# Single substitutions in a minibinder against a VOC family protein

The target is a VOC family protein from Xanthomonadaceae: MPTNACRLRQVAAPDCAQKQQGRIRPSSEATRLTQQPTPLFDRIDTFILRVADCEAAVAWYAAALGLQASFTDPDERLAVLPLAHGTSLTLWQRKAGEPAPGRDASGPFPIFATPDAAASREELQRRGVRVGDLVESAGVRFFDFRDLDGNRLEACQILED

The starting design is a minibinder of 63 residues: QAEDDSEFSERFSEAFLRFIALYLMSKFGSEEAALRVVERFEKIGVFSKEELDFLRALIREAR

The two are predicted to dock like this:
């Protein structure tokens, strides 16, 4: 039985320390423990997806996922699609001669958060997007699908306690 | 047969062509502007001729 959802849940649950922050009084033990390096970065700002045509991809993401471009650069042929909470997708048109990824190519892919993976999956099907099987493991429910250019995308629900 | 097996049909059904047509007409409000986006779809080579013809027909009907 895979337990990745439980591990992700534990890593993604940061609020217990804040509930105990009536006063902050570092001890000498805590000061020595904080000598470990802090994270240099706090979030991924944007995820780049390479596309064959920027305008066609913008239309696809708007129709399929309801994402609107907030910034476009016609010289670089890119579009930025904001998500909630400050992260975005960036659609960046491939250069002439640049190969598209193969059907089975591995590599990084974005995972969208959804409060209801089954409902999201049904809605994508209704919109005519072919979707992978709904997979449930301890604490996580997810499925995959592809965009117009064949880029792998996933939607993932972290199940409530 | 090969002309019917587009990259589009591997990932999307005909229902998505209806969804795209509605989006384009809602976004642009003009058949001419929507059909210019269909020209971009044609150029990337993901769609079959039949799929593009159907999409154009849906756009024209939505006027």
């Amino acid at each position: 039985m895979p337990t990745n959802a439980c591990r992700l849940r534990q890593v993604a649950a940061p609020d217990c320390a804040q509930k105990q922050q009536g006063r902050i009084r570092p001890s000498s033990e805590a000061t020595r423990l904080t000598q470990q390096p802090t994270p240099l970065f706090d979030r991924i700002d944007t995820f780049i997806l390479r596309v064959a045509d920027c305008e066609a991809a913008v239309a696809w993401y708007a129709a399929a996922l309801g994402l609107q471009a907030s910034f476009t650069d016609p010289d670089e042929r890119l579009a930025v699609l904001p998500l909630a909470h400050g992260t975005s997708l960036t659609l960046w048109q491939r250069k002439a001669g640049e190969p598209a990824p193969g059907r089975d190519a591995s590599g990084p892919f974005p995972i969208f958060a959804t409060p209801d993976a089954a409902a999201s999956r049904e809605e994508l099907q209704r919109r005519g997007v072919r979707v992978g099987d709904l997979v449930e493991s301890a604490g996580v429910r997810f499925f995959d699908f592809r965009d117009l250019d064949g880029n792998r995308l996933e939607a993932c629900q972290i199940l409530e306690d | 047969q090969a002309e019917d097996d587009s990259e589009f049909s591997e990932r999307f059904s005909e229902a998505f062509l209806r969804f795209i047509a509605l989006y384009l007409m809602s976004k642009f409000g003009s058949e001419e502007a929507a059909l210019r986006v269909v020209e971009r779809f044609e150029k990337i080579g993901v769609f079959s001729k039949e799929e593009l013809d159907f999409l154009r027909a849906l756009i024209r009907e939505a006027r």

The site has two adjoining parts. One is an alanine-rich target helix bearing Ala56, Ala59, Trp60, Ala62, Ala63 and Ala64, with the acidic Asp53 and Glu55 at one end and Leu148 nearby. The other is the target stretch from Arg127 to Val131, which offers backbone groups for hydrogen bonding.

In the starting design, the binder's loop from Ser9 to Ser13 runs along that stretch. The binder's first helix lays Phe16, Phe19 and Tyr23 over the alanines, and its second helix brings Arg40, Phe41 and Ile44 toward the acidic end. Each mutant carries one substitution and is compared with the template, the best design up to that point. All structures and outcomes described here are model predictions, not experimental findings.

## 1. R11Q

Next to the template, the R11Q mutant is predicted to bind the target far worse. In the starting pose, binder Arg11 pairs its backbone with target Arg130, rests against Arg146 and Gly150, and hydrogen-bonds to the backbone of Asp147 and Leu148. The mutant cannot be placed reliably. Glutamine, shorter and uncharged, may fail to sustain the contacts this particular pose needs, and arginine is retained.

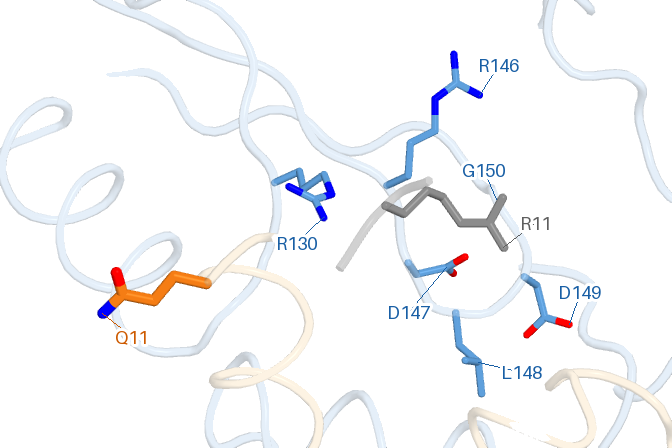
R11Q laid onto the template's pose near target Arg130, Asp147 and Leu148, with the old side chain gray, the new one orange and target residues blue. Here and below, any dashes link polar atoms that lie close in one sampled model; a bond that most other predictions lack is treated as absent in the text.

## 2. F16M

The F16M mutant is expected to bind much less strongly. Binder Phe16, in the first helix, sits among target Trp60, Ala63, Ala64 and Arg127 to Val129, bridging both parts of the site. With methionine, no dependable pose emerges. A flexible hydrophobic chain apparently cannot replace the broad, rigid ring.

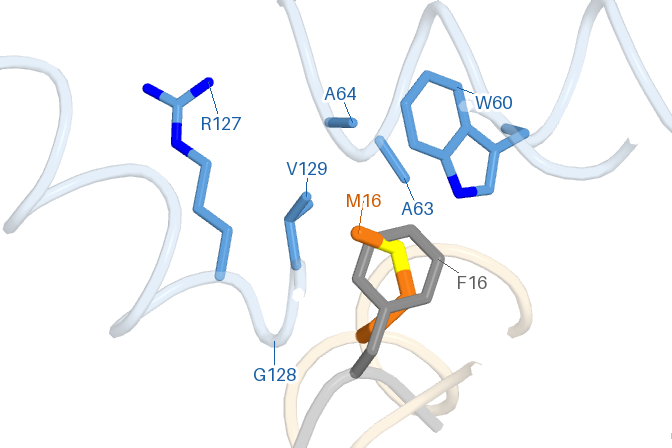
F16M among target Trp60, Ala63, Ala64 and Arg127 to Val129.

## 3. F12Y

In the F12Y mutant, predicted recognition of the target is improved over the template. Phe12, in the binder's loop, contacts target Trp60, Val129, Asp147 and Leu148, and its backbone bonds to Arg130. Tyr12 instead forms a hydrogen bond with Trp60 and lies against Gly128 and Val129.

The pose shifts as well. Binder Ser13 gains a backbone pairing with target Arg127 and binder Phe19 reaches target Ala62, while binder Ser9 and Arg11 give up their bonds to target Arg130. The added hydroxyl plausibly anchors this new arrangement. F12Y is carried forward.

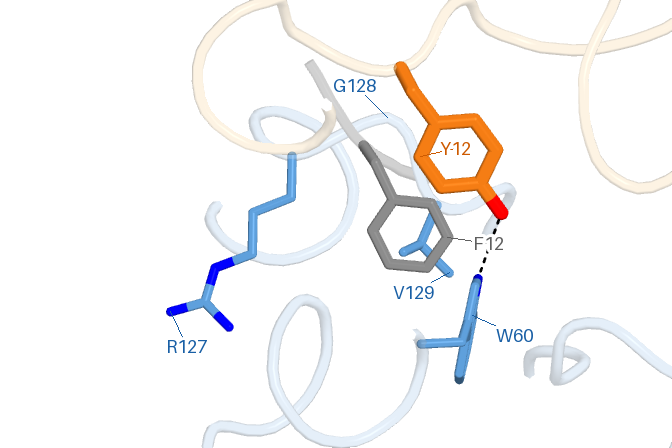
F12Y, with the old binder laid onto the new pose, beside target Trp60 and Arg127 to Val129.

## 4. R40E

According to the prediction, the R40E mutant binds the target far worse than the template. Arg40, in the binder's second helix, forms a salt bridge with target Asp53, although it also lies near the like-charged Arg77. The mutant has no credible pose. Reversing the charge removes the bridge and probably adds repulsion from target Asp53 and Glu55.

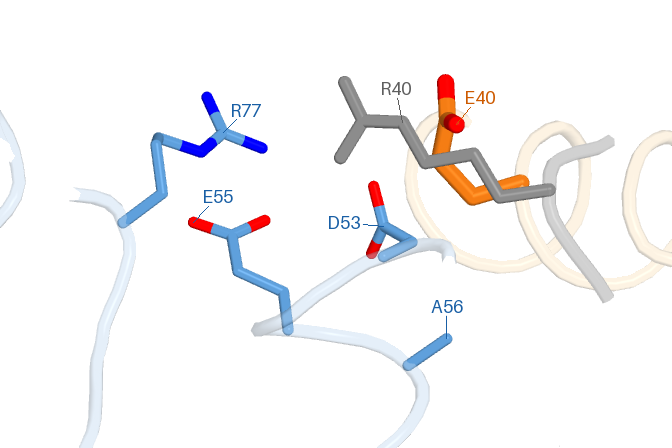
R40E near target Asp53, Glu55 and Arg77.

## 5. L24A

L24A in the binder, when compared with the template, produces roughly equivalent predicted binding. Leu24, in the first helix, only grazes target Ala59, and alanine makes no lasting contact. The larger side chain seems to contribute little, and the template is unchanged.

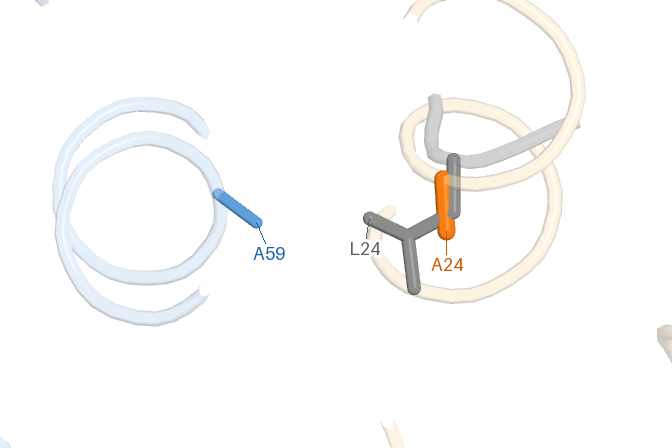
L24A opposite target Ala59.

## 6. R11S

Next to the template, the R11S mutant is modelled to bind about equally well. Arginine and serine at this binder loop position both merely brush target Gly128. Unlike R11Q, this substitution follows the pose shift caused by F12Y, which appears to have relieved Arg11 of its role. The template keeps arginine.

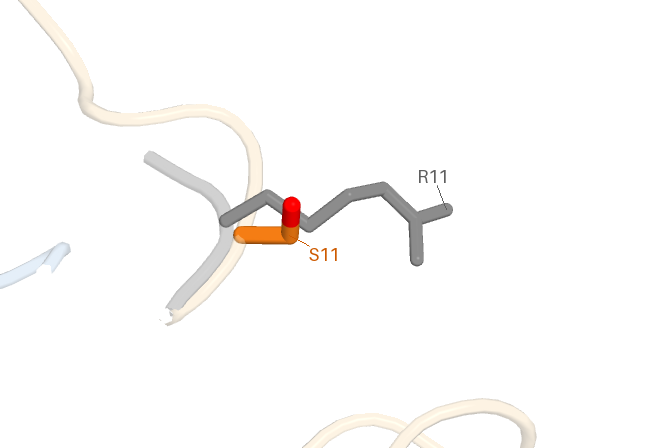
R11S, with no target residue close enough to be drawn.

## 7. V37F

The V37F mutant is expected to bind much less strongly. Val37, in the binder's second helix, fits against target Glu55 and Ala56, whereas the mutant finds no reliable placement. The ring is probably too large for the space between the helices.

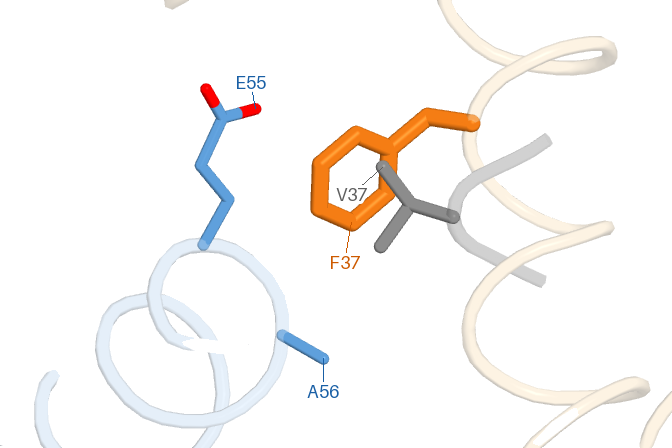
V37F facing target Glu55 and Ala56.

## 8. F19W

In the F19W mutant, computed recognition of the target is about equal to that of the template. Either ring at this first-helix position covers target Ala62 and Ala63, although binder Tyr23 loses contact with target Val58 in the mutant. There seems to be room for a larger aromatic but no benefit from it, so Phe19 stays.

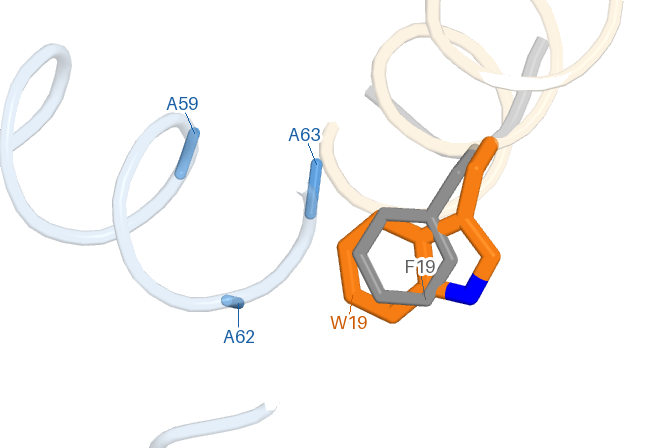
F19W over target Ala59, Ala62 and Ala63.

## 9. E10K

According to the prediction, the E10K mutant binds much as the template does. Binder Glu10 only skims target Gly128, Val129 and Arg130, and lysine is similarly peripheral. Such loose contact may explain why this loop position tolerates a charge reversal. Glutamate is retained.

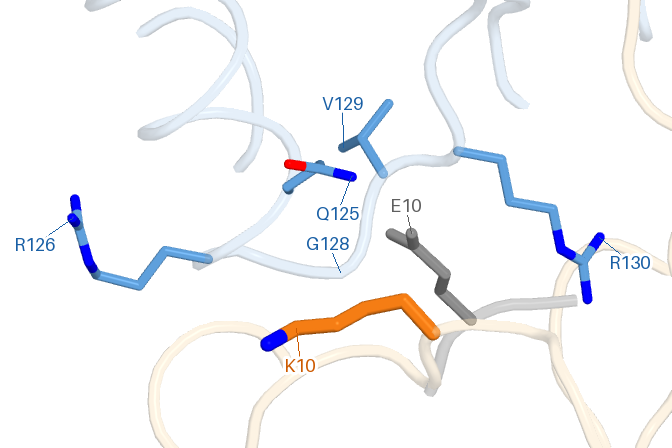
E10K alongside target Gly128, Val129 and Arg130.

## 10. L24M

Compared with the template, L24M produces approximately equivalent modelled binding. Methionine, like the binder's Leu24, makes only glancing contact with target Ala59. Exchanging one nonpolar chain for another seems to matter little here, and leucine remains.

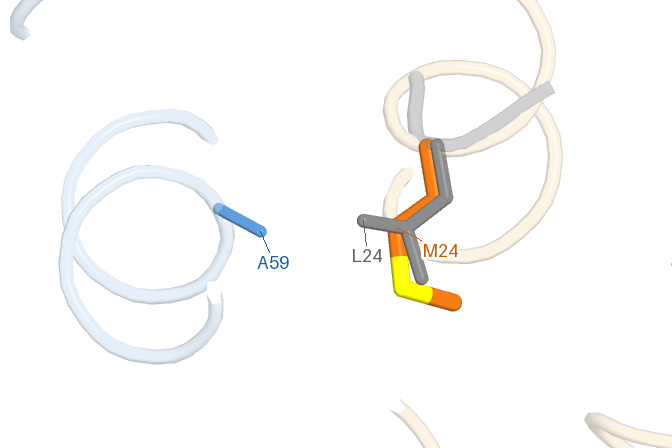
L24M near target Ala59.

## 11. Y12N

Next to the template, the Y12N mutant is predicted to bind far worse. Binder Tyr12 bonds to target Trp60 and lies over Gly128 and Val129, but the mutant's position on the target is uncertain. Asparagine can form hydrogen bonds, yet it presumably lacks the reach and packing surface of the ring.

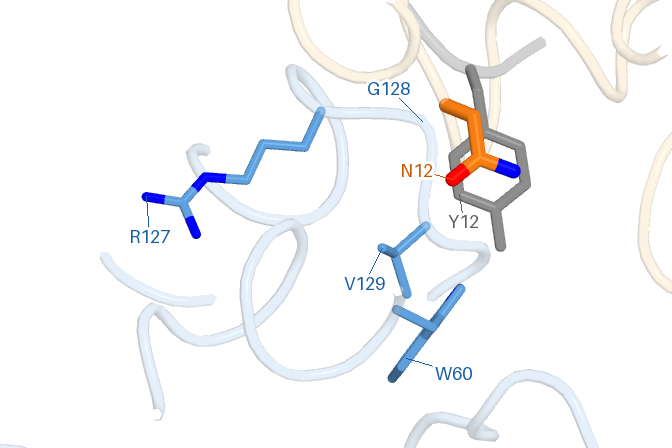
Y12N laid onto the template's pose beside target Trp60, Gly128 and Val129.

## 12. L24H

The L24H mutant is expected to bind much less strongly. It yields no trustworthy pose, and the marginal contact of binder Leu24 with target Ala59 does not explain why. Since alanine and methionine are tolerated, a rigid polar ring may be hard to accommodate at the interface edge or within the binder's own fold.

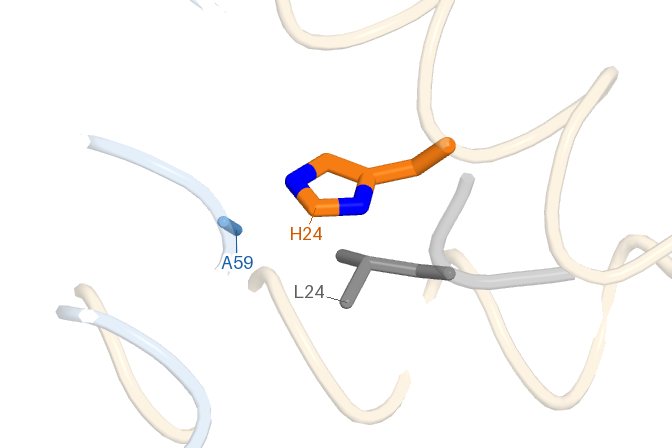
L24H beside target Ala59.

## 13. Y12A

In the Y12A mutant, predicted recognition of the target is far poorer than in the template. Alanine removes both the binder hydroxyl that bonds to target Trp60 and the ring that covers Gly128 and Val129, and no convincing pose remains. Together with Y12N, this suggests that the loop needs an aromatic anchor.

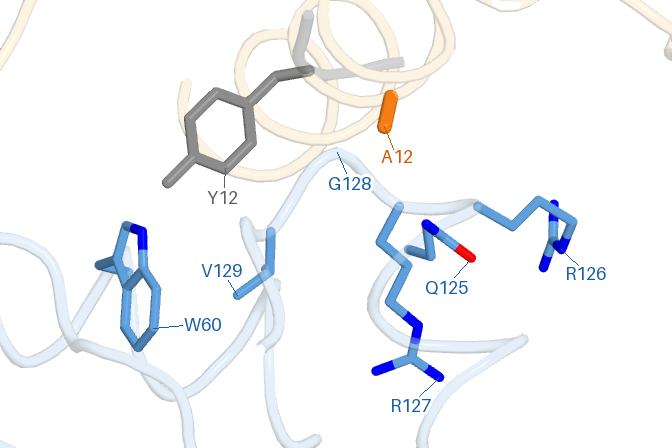
Y12A laid onto the template's pose near target Trp60 and Gln125 to Val129.

## 14. F16T

According to the prediction, the F16T mutant binds far worse than the template. In the shifted pose, binder Phe16 still presses against target Trp60, Ala63 and Ala64, while the mutant cannot be positioned with confidence. Threonine is small, polar and poorly suited to helices. Because methionine also fares badly, loss of the ring is the likeliest shared cause.

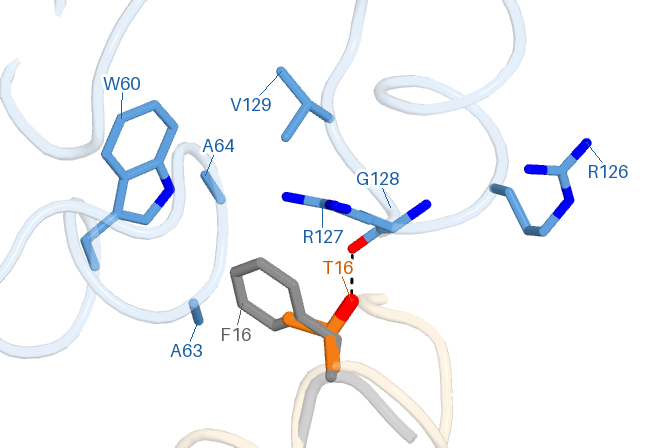
F16T facing target Trp60, Ala63 and Ala64.

## 15. V37Y

V37Y in the binder produces much looser predicted binding than the template shows. The fit of Val37 against target Glu55 and Ala56 gives way to an ill-defined complex. As with phenylalanine, crowding is the probable cause, and the hydroxyl does not compensate.

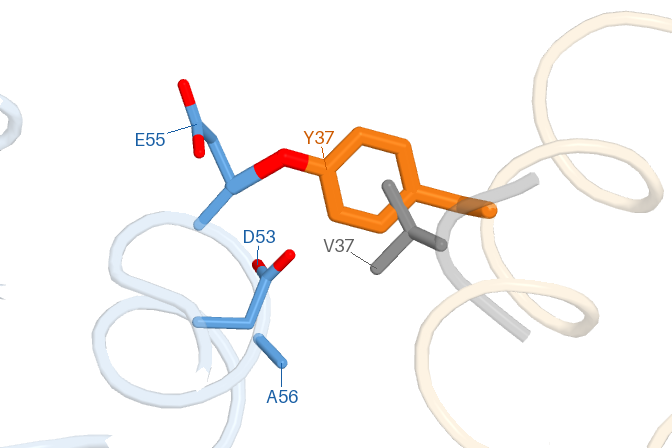
V37Y near target Asp53, Glu55 and Ala56.

## 16. K27Q

Next to the template, the K27Q mutant is predicted to bind the target better. Lys27, in the binder's first helix, scarcely reaches target Val58, and glutamine has no persistent target contact. The gains appear elsewhere: binder Glu10 now rests on target Val129 and hydrogen-bonds to the backbone of Arg130 and Val131. The effect seems indirect, and the local contacts do not explain it. K27Q joins F12Y in the template.

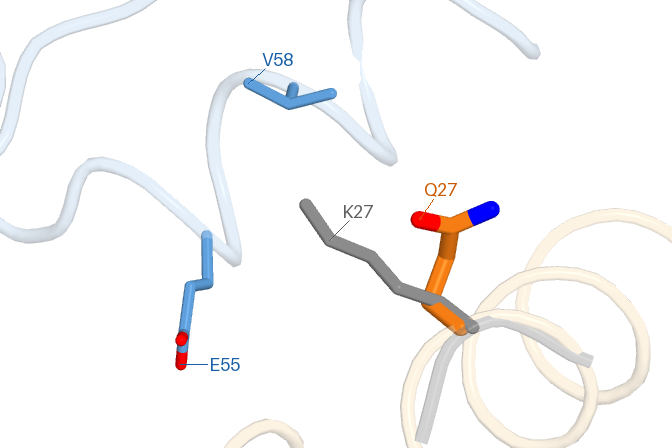
K27Q near target Glu55 and Val58.

## 17. I20L

The I20L mutant is expected to bind much less strongly. Both isomers at this first-helix position contact target Ala59 and Ala63, but the pose shifts with leucine. Binder Glu10 loses its packing against target Val129 and Arg130 and its bond to the Arg130 backbone. Instead, the backbones of binder Glu10 and Arg11 bond to target Arg130, and Arg11 again reaches target Asp147. Different branching may reseat the helix and disturb the loop. Isoleucine is retained.

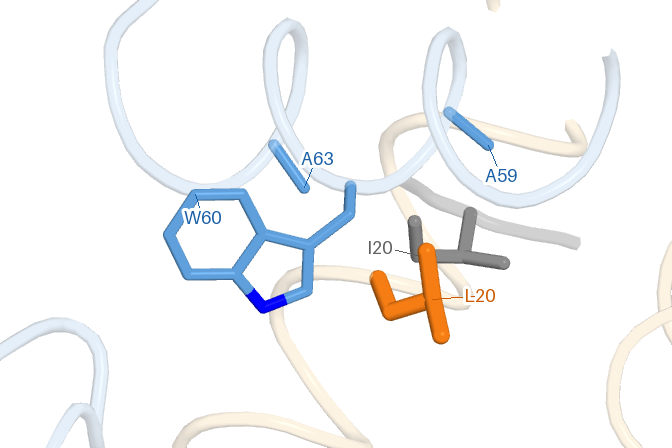
I20L against target Ala59, Trp60 and Ala63.

## The final design

The best design carries F12Y and K27Q. It is predicted to bind far better than the starting design, and its interface is modelled with confidence.

Its sequence is: QAEDDSEFSERYSEAFLRFIALYLMSQFGSEEAALRVVERFEKIGVFSKEELDFLRALIREAR

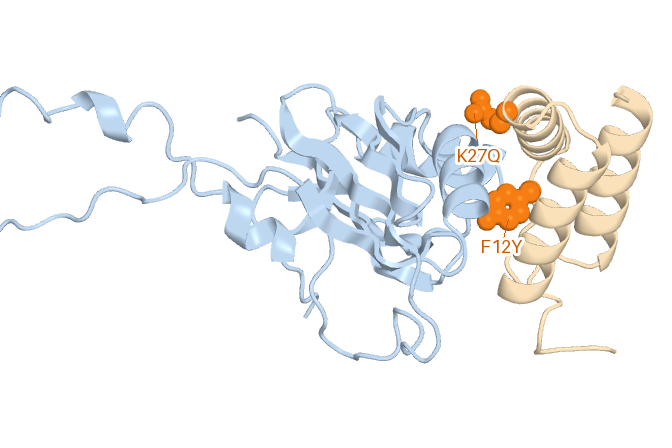
The final complex, with the target pale blue, the binder pale orange and the side chains introduced by F12Y and K27Q as orange spheres.

## What the target wants from a binder

The predictions favor nonpolar coverage of the target's alanine-rich helix, with aromatic residues around Trp60. Binder position 12 does best with tyrosine, which combines packing with a hydrogen bond, and position 16 with phenylalanine. Position 20 prefers isoleucine to leucine, and position 37 prefers compact valine to a ring. Binder Tyr23, Phe28, Phe41, Ile44 and Val46 extend the contact surface, although no mutant tests them.

Polar contacts flank this core. Binder Arg40 pairs with target Asp53, while binder Glu10 and Ser13 bond to the target backbone between Arg127 and Val131. Glutamine is favored over lysine at binder position 27, and position 19 accepts phenylalanine or tryptophan. Positions 10 and 11 tolerate the changes tried when only loosely engaged, so their freedom probably depends on the pose.

The predictions argue against removing the rings at binder positions 12 and 16, changing the branching at 20, or placing histidine at 24, a bulky aromatic at 37 or a negative charge at 40.